Antibody variants against head closure knob

The only tryptophan in head closure knob lies on a strand, surrounded by charged side chains. An antibody Fv was modelled against this patch and then mutated, with each variant made from and compared with the best design so far, the incumbent. All structures and binding outcomes here came from computation, and none from measurement.

Target: MRYDKKICFVKKSSDPVYNEETGNYDEAEQHREWRSCLISDMGVEMMNFLFGTVESGAKTIALPGSVHIAYDYLEDEEGRRYKAELRQEARHDTIYQVKRLQ

Starting Fv: VH: EVQLVQSGAEVKKPGESLKISCKGSGYTFTDKQIHWVRQAPGQRLEWMGSIDPEDGTTAYNQKFKDRFVFSLDTSVSTAYLQISSLKAEDTAVYYCARLESLALSYWGQGTTVTVSS VL: DIQMTQSPSSVSASVGDRVTITCSASQGIEDFLNWYQQKPGKAPKLLIYHASTLHSGVPSRFSGSGSGTDFTLTISSLQPEDFATYYCQYSDSTKRTFGGGTKLEIK

Modelled complex:
């Protein structure tokens, strides 16, 4: 299996911090961890199982080996964010079934 | 062929506003984020931020959170950069570019903005 | 924030020369490094992403190498059309930092 894409596990490490000099909130610090993966469109049977309907933008992400990374959301190389709905241990892979995060 | 075509050069006075357009063609516009990059005369490239045409989500470099607004009209495959309350230091070339694989793979031709009294 | 330092700031070379441009990151960035070419009065053009992957349509005389903190762009046999400024860029999904550029002049 060719793992030709990358996915980022993003974990927020703090709440946004108010910056008195600018009057805006500075972004919270993030722990970001990139891993090689295969990304494909989620199958109709899996979409039906998870969502009860077809879900636009739903993906299946396969990573080699057993992956245990803490995260709040996943982000692809196109800058798009995903929420994992299901994590599966396969024989040689860890599989995340994900949908777009708004 | 993928193309990003920007609106023409602007000459403005301090305090005025402007809106730069960036029209994408040769691909499905909603598939790729549009990023904005500034280059002041003789200076390095400076990332301003991005907008995702799929859902309108924006991200701004902290330096550009004030006076700079990204927007879209997906019906005409166009992204916009609006700059309000122009200052002399806003004099620069402004580029739009398409994100792909964490890289800016295709760029508009640039819009030269001159702000002078 | 991660800072990107390019060297040299300028270089003069002849057609046919091998030219090497370096880029250093203030901390490890794995292979999240892009290279761009910019000619005077023109928009930048993507050359290389993921430190070493040639973008579609880029001549094979361009190559990139490195990982971690130290990266190199190499032009194996300089052509007249390669006169330009070259920028490296760290690009993570939330941060996109350009280097200061290296101006390549043809003798």
């Amino acid at each position: 299996m060719r793992y030709d894409k990358k996915i980022c596990f993003v974990k927020k490490s703090s709440d946004p911090v108010y910056n008195e000099e600018t009057g805006n909130y500075d972004e919270a610090e993030q722990h970001r961890e990139w891993r090689s993966c295969l990304i494909s469109d989620m199958g109709v049977e899996m979409m039906n199982f998870l969502f009860g309907t077809v879900e636009s933008g739903a993906k299946t992400i396969a990573l080699p080996g057993s992956v245990h990374i803490a995260y709040d959301y996943l982000e692809d190389e196109e800058g798009r964010r995903y929420k994992a709905e299901l994590r599966q241990e396969a024989r040689h892979d860890t599989i995340y079934q994900v949908k777009r995060l708004q | 062929e993928v193309q990003l075509v920007q609106s023409g050069a602007e000459v403005k006075k301090p305090g005025e506003s402007l809106k730069i357009s960036c029209k994408g063609s040769g691909y499905t516009f909603t598939d790729k984020q549009i990023h904005w990059v500034r280059q002041a005369p003789g200076q390095r490239l400076e990332w301003m931020g991005s907008i995702d045409p799929e859902d309108g989500t924006t991200a701004y470099n902290q330096k550009f959170k004030d006076r700079f607004v990204f927007s879209l009209d997906t019906s005409v495959s166009t992204a916009y950069l609006q700059i309000s309350s122009l200052k002399a230091e806003d004099t620069a070339v402004y580029y739009c570019a398409r994100l792909e694989s964490l890289a800016l793979s295709y760029w508009g031709q640039g819009t030269t903005v001159t702000v002078s009294s | 924030d991660i800072q990107m330092t390019q060297s040299p700031s300028s270089v003069s070379a002849s057609v046919g020369d091998r030219v090497t441009i370096t880029c250093s990151a203030s901390q490890g960035i794995e292979d999240f490094l892009n290279w761009y070419q910019q000619k005077p009065g023109k928009a930048p053009k993507l050359l290389i992403y993921h430190a070493s992957t040639l973008h579609s349509g880029v001549p094979s005389r361009f190559s990139g190498s490195g990982s971690g903190t130290d990266f190199t762009l190499t032009i194996s046999s300089l052509q007249p059309e390669d006169f330009a400024t070259y920028y490296c860029q760290y690009s993570d999904s939330t941060k996109r930092t350009f280097g200061g550029g290296t101006k390549l002049e043809i003798k």

Numbering is sequential along each chain and follows no antibody scheme. Antibody residues are marked heavy or light, and all others belong to the target. At the start, the heavy chain met the Glu77 to Arg80 turn and Arg100, while the light chain lay mainly against Lys6, Arg32, Trp34 and Glu75.

Variant 1. Heavy Asp31Gly in CDR-H1 was paired with heavy Leu99Ile in CDR-H3. The aspartate's backbone had hydrogen-bonded to Arg80, and the leucine had rested against Glu78. The pair was predicted to bind more weakly, and the model found no reliable placement for it. Glycine may have loosened one loop, or isoleucine's branching crowded the other, but the effects could not be separated.

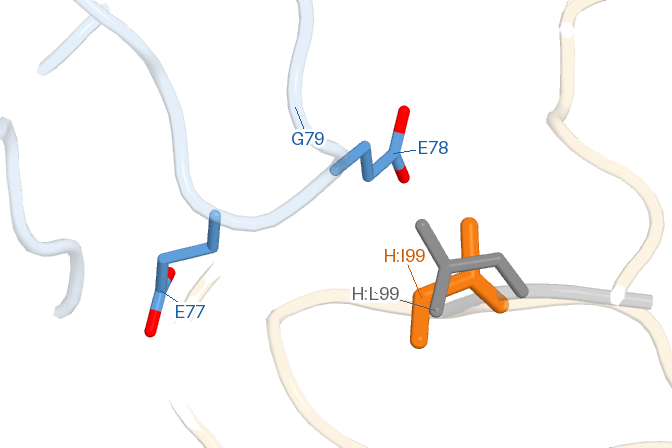
Heavy Leu99Ile near Glu77, Glu78 and Gly79, with the old side chain gray, the new one orange and target residues blue. Throughout, dashed lines are the polar contacts of just the one model drawn; the text follows the consensus of the predictions, so the two can differ.

Variant 2. Heavy Gln33Tyr replaced a CDR-H1 glutamine that lay against Gly79 and hydrogen-bonded to the backbone of Glu78 and Gly79. It came out behind in the prediction, with no dependable pose. A rigid ring was probably too bulky for so close an approach to the target's main chain.

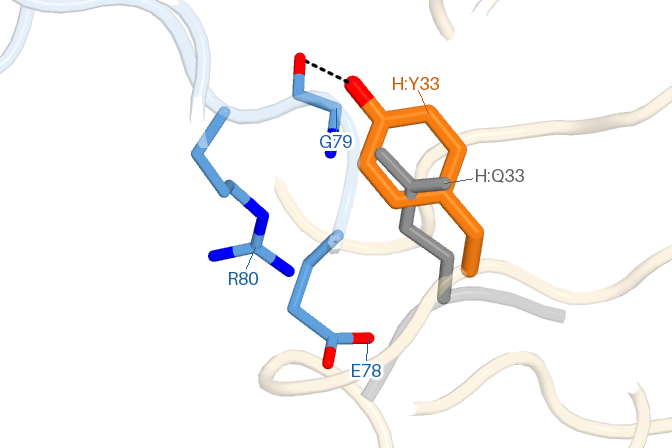
Heavy Gln33Tyr beside Glu78, Gly79 and Arg80.

Variant 3. Heavy Gln33Glu turned the same backbone-binding amide into an acid. By the model, this variant was less likely to bind, and its position on the target was uncertain. Glutamate has nearly the shape of glutamine, but cannot donate a hydrogen bond to a carbonyl and would bring negative charge near Glu78, either of which could explain the result.

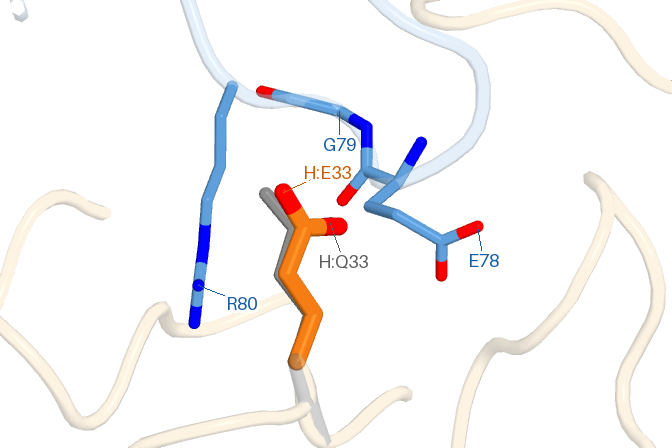
Heavy Gln33Glu overlaid on the earlier design's pose, with Glu78, Gly79 and Arg80.

Variant 4. Heavy Glu54Pro altered CDR-H2, where the glutamate had leaned on Arg80 and formed salt bridges with it and Arg100. The mutation was predicted to be neutral, and the incumbent stayed. Proline made no lasting contact, and Arg80 also lost its links to heavy Thr30 and heavy Asp52, while light His50 gained contact with Lys6. Those salt bridges were apparently worth little, as is common for ion pairs exposed to water.

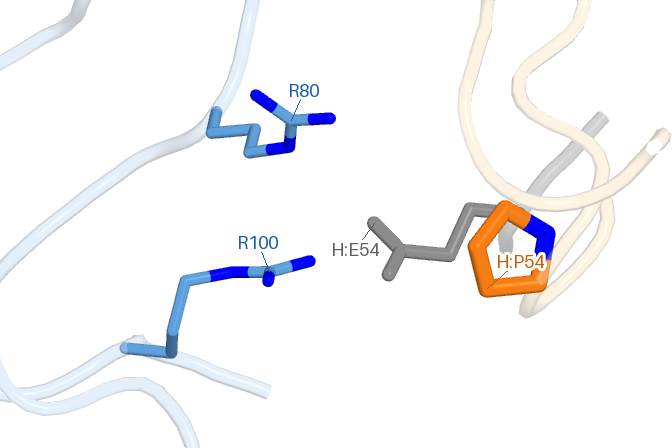
Heavy Glu54Pro with Arg80 and Arg100.

Variant 5. Heavy Ser101Gly removed the side chain of a CDR-H3 residue whose backbone hydrogen-bonded to Glu78. The prediction put it behind the incumbent and gave no trustworthy pose. Glycine can make the same backbone bond, so the cost may have come from a more flexible loop.

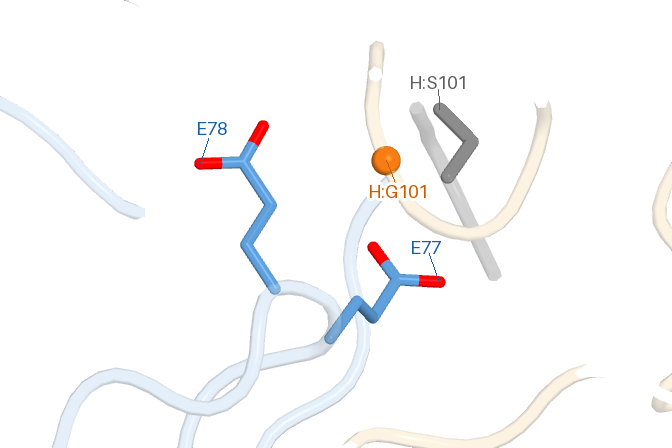
Heavy Ser101Gly next to Glu77 and Glu78.

Variant 6. Heavy Thr30Val and heavy Leu99Gly changed, respectively, a backbone hydrogen-bond partner of Arg80 and the leucine lying on Glu78. Together they were predicted to be deleterious, and the Fv could not be placed with confidence. Glycine would leave a gap over Glu78, although the loss of the threonine hydroxyl may also have mattered.

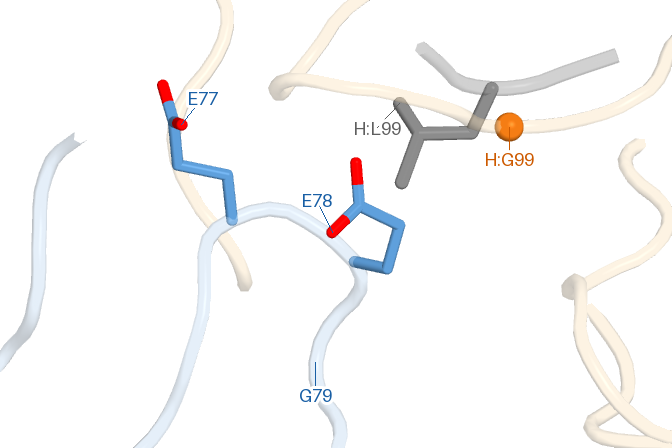
Heavy Leu99Gly with Glu77, Glu78 and Gly79.

Variant 7. Heavy Lys32Phe came with heavy Ser101Arg. The CDR-H1 lysine had formed a salt bridge with Glu78, the residue that the serine's backbone also bonded to. This variant was predicted to bind more tightly and became the incumbent. In a shifted pose, the phenylalanine lay against Glu78. The arginine kept the backbone bond, stretched along Lys5 and Glu77, formed a salt bridge with Glu77 and hydrogen-bonded to the backbone of Asp4. Meanwhile, heavy Thr30 and heavy Asp52 let go of Arg80, and heavy Gln33 lost its bond to Gly79. A long cation and a ring plausibly suited the acidic turn by pairing with one glutamate and covering the other, but neither mutation was tested alone.

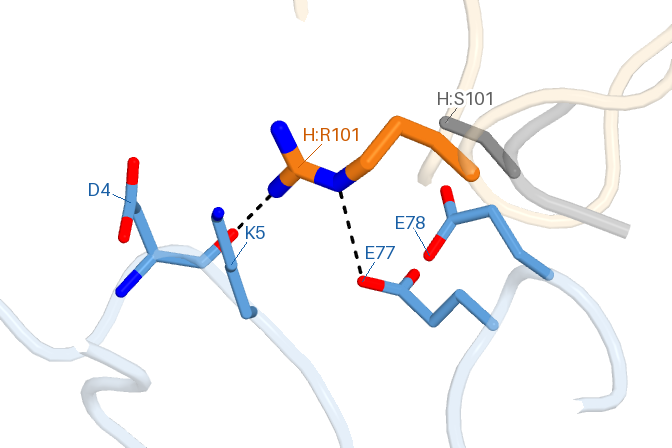
Heavy Ser101Arg among Asp4, Lys5, Glu77 and Glu78.

Variant 8. Heavy Leu102Ile changed a CDR-H3 leucine that touched Trp34 and Glu77 and shared a main-chain hydrogen bond with Glu77. Predicted binding was weaker. The pose moved, and isoleucine kept only its packing against Glu77. Heavy Phe32 also left Glu78, and salt bridges gained at Arg80 and Arg100 did not compensate. Branching next to the backbone may have disturbed the main-chain pairing.

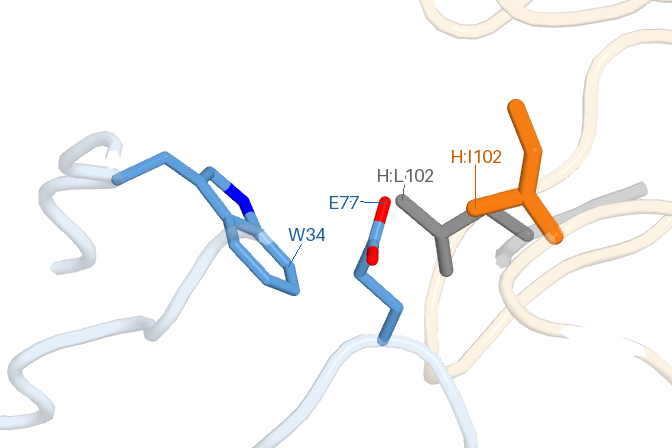
Heavy Leu102Ile with Trp34 and Glu77.

Variant 9. Heavy Leu102Thr put a small polar residue in place of the same leucine against Trp34 and Glu77. It came out far behind in the prediction, without a reliable pose. Threonine branches as isoleucine does and offers less nonpolar surface, which may account for the larger penalty.

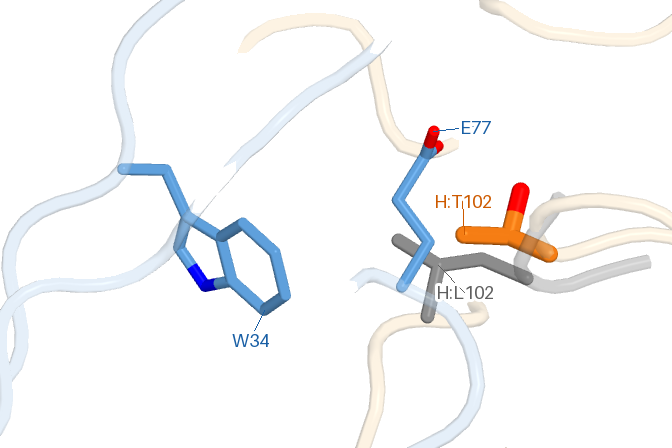
Heavy Leu102Thr with Trp34 and Glu77.

Variant 10. Heavy Arg101Ser and heavy Leu102Thr together replaced the arginine that reached Asp4, Lys5, Glu77 and Glu78 and the leucine that met Trp34 and Glu77. The model rated this variant much less likely to bind and settled on no clear placement. Because the threonine alone had been very costly, the result said little about the arginine.

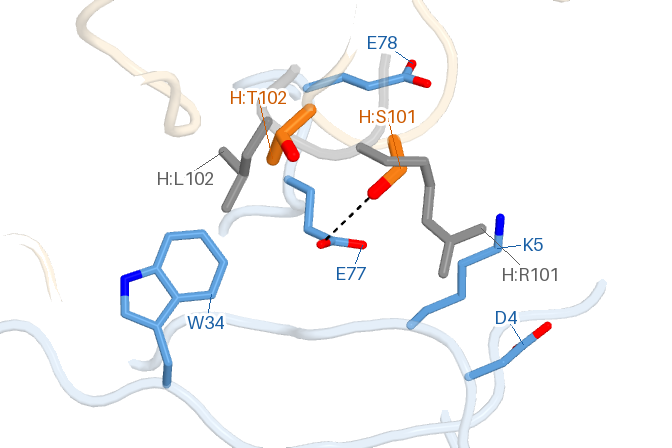
Heavy Arg101Ser and heavy Leu102Thr with Asp4, Lys5, Trp34, Glu77 and Glu78.

Variant 11. Light Ser93Trp enlarged a CDR-L3 serine that hydrogen-bonded to Arg32 and Glu75 and touched Trp34. It was predicted to bind much more tightly and took over as the incumbent. The new tryptophan spread across Lys6, Ile7, Cys8, Trp34 and Glu75, and hydrogen-bonded to the backbone of Glu75 and Asp76. As the pose adjusted, light Glu30 bonded to Trp34, heavy Glu100 met Glu78, and heavy Arg101 gained a main-chain bond with Glu77, while heavy Leu102 left Trp34. The indole probably filled space across neighbouring strands that serine had left open, burying nonpolar surface while still offering a hydrogen-bond donor.

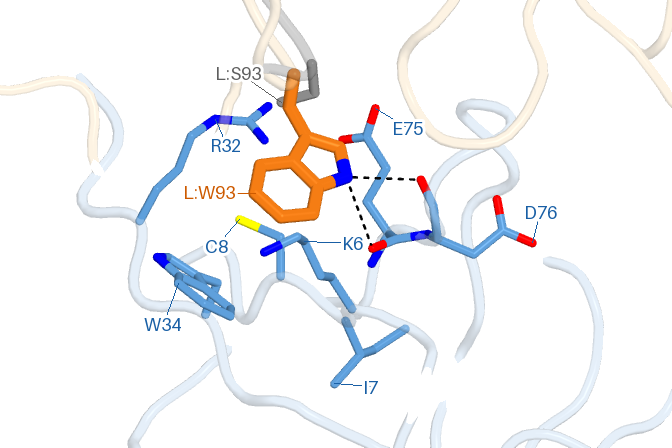
Light Ser93Trp among Lys6, Ile7, Cys8, Arg32, Trp34, Glu75 and Asp76.

Variant 12. Heavy Glu54His replaced a glutamate that by then only rested against Arg100. The mutation was predicted to be beneficial and was carried forward. Histidine kept that contact and added a hydrogen bond to the backbone of Leu101, near the target's C-terminus. The added bond was the likely gain, and giving up the negative charge seemed to cost little, as in variant 4.

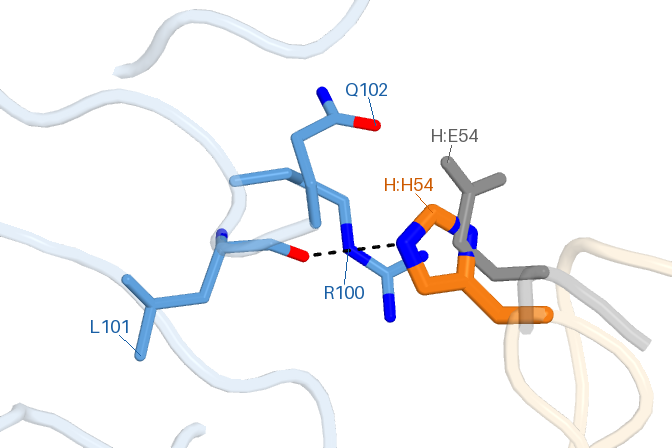
Heavy Glu54His beside Arg100, Leu101 and Gln102.

Variant 13. Heavy Leu102Asn exchanged the leucine, still lying on Glu77 and paired with its main chain, for an amide of similar size. The prediction placed it far behind. Asparagine kept the main-chain bond but touched Trp34 instead of packing on Glu77. In the altered pose, light Glu30 lost Trp34 and light Trp93 lost Lys6. Taken with isoleucine and threonine, this suggested that both the shape and the nonpolar character of leucine mattered.

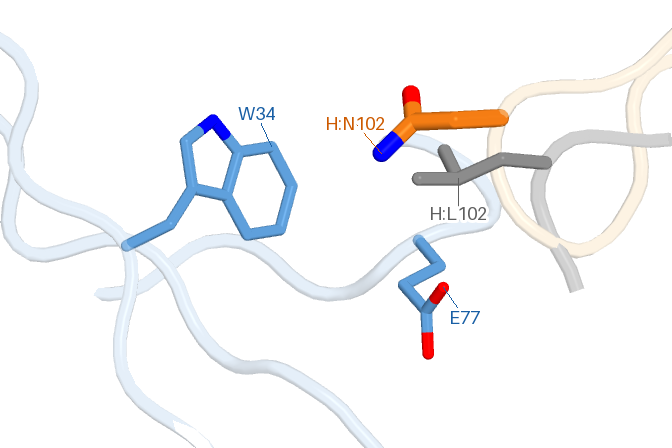
Heavy Leu102Asn with Trp34 and Glu77.

Variant 14. Heavy Gln33Glu was combined with light Thr94Ile in CDR-L3. The glutamine now only grazed Glu78 and Gly79, and the threonine sat against Arg32. Much weaker binding was predicted, with no dependable pose. An acid near the acidic turn may again have been at fault, as in variant 3, but the isoleucine's share was unknown.

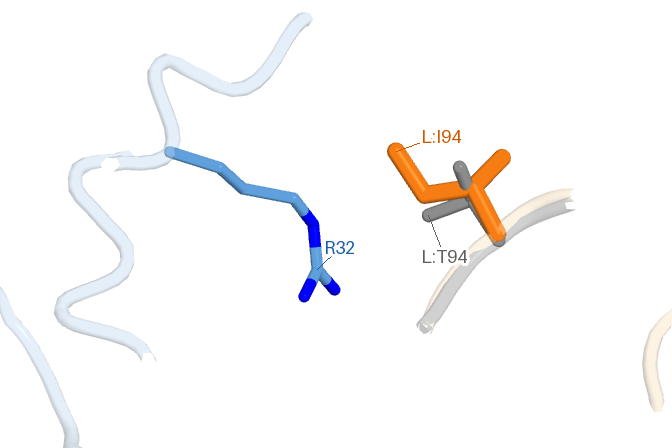
Light Thr94Ile overlaid on the earlier design's pose, with Arg32.

Variant 15. Heavy Phe32Tyr and heavy Leu99Tyr placed tyrosines at positions that both lay against Glu78. The pair was predicted to be strongly deleterious. Both rings still touched Glu78, but the pose shifted: heavy Arg101 lost its salt bridge with Glu77 and its bond to Asp4, and heavy His54 lost its bond to Leu101. The added bulk probably pushed the heavy chain out of position, though neither tyrosine could be singled out.

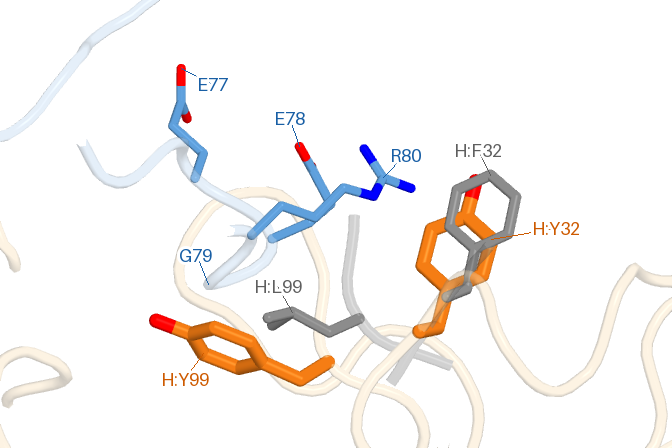
Heavy Leu99Tyr and heavy Phe32Tyr around Glu77, Glu78, Gly79 and Arg80.

Variant 16. Heavy Phe32Trp and light Phe32Trp enlarged the ring on Glu78 and the CDR-L1 ring on Lys6 and Trp34. By the model, the variant was less likely to bind. Each tryptophan kept its predecessor's partners, and the only loss was the contact of heavy Glu100 with Glu78. The contacts did not clearly explain the result.

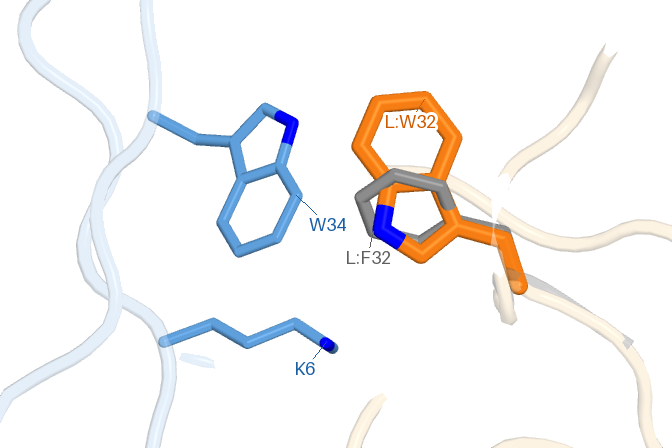
Light Phe32Trp with Lys6 and Trp34.

Variant 17. Heavy Arg101Pro replaced the arginine that bonded to the backbone of Asp4, lay along Lys5, formed a salt bridge with Glu77 and held Glu77 and Glu78 through its own main chain. It was predicted to bind far more weakly, and no reliable pose emerged. Proline lacks the long charged side chain and the backbone NH, and it restricts loop shape, so it probably removed several supports at once.

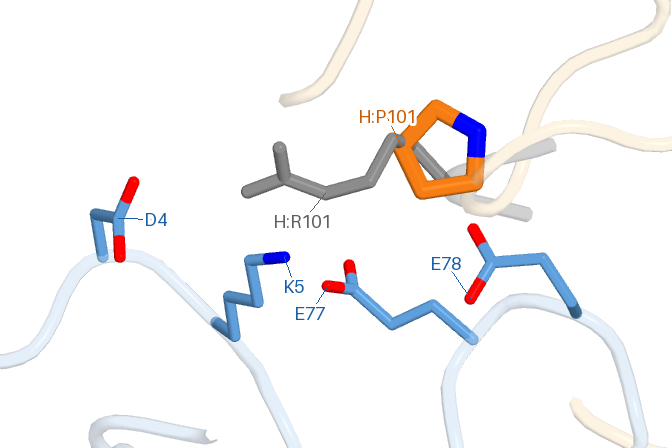
Heavy Arg101Pro overlaid on the earlier design's pose, with Asp4, Lys5, Glu77 and Glu78.

The best design overall was variant 12, carrying heavy Lys32Phe, heavy Glu54His, heavy Ser101Arg and light Ser93Trp. It came out far ahead of the starting Fv in the prediction, with a confidently modelled interface.

Final Fv: VH: EVQLVQSGAEVKKPGESLKISCKGSGYTFTDFQIHWVRQAPGQRLEWMGSIDPHDGTTAYNQKFKDRFVFSLDTSVSTAYLQISSLKAEDTAVYYCARLERLALSYWGQGTTVTVSS VL: DIQMTQSPSSVSASVGDRVTITCSASQGIEDFLNWYQQKPGKAPKLLIYHASTLHSGVPSRFSGSGSGTDFTLTISSLQPEDFATYYCQYSDWTKRTFGGGTKLEIK

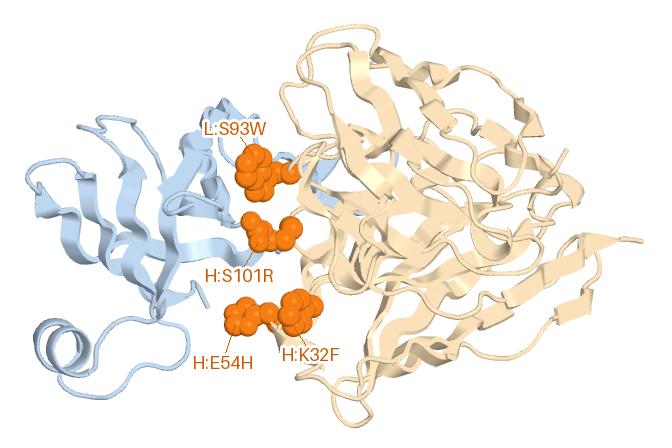
The whole final complex, with the target pale blue, the Fv pale orange and the side chains that differ from the start as orange spheres.

The predictions favored a binder that covered the strands around Trp34 and held the Glu77 and Glu78 turn. On the strands, the clearest preference was for tryptophan at light 93, a broad ring able to bond to the target's backbone, with light Phe32 alongside. At the turn, they favored leucine at heavy 102 and arginine at heavy 101, both pairing with the main chain of Glu77, while heavy Phe32 and heavy Leu99 covered Glu78. The gains from heavy Arg101 and heavy Phe32 were only seen together. At the edge, histidine at heavy 54 was preferred, and salt bridges to Arg80 and Arg100 appeared dispensable.

The predictions disfavored glycine or proline at heavy 101, isoleucine or polar residues at heavy 102, and an acid or a bulky ring at heavy 33. On the weaker evidence of paired mutations, they also argued against replacing heavy Leu99 or enlarging the phenylalanine at position 32 of either chain.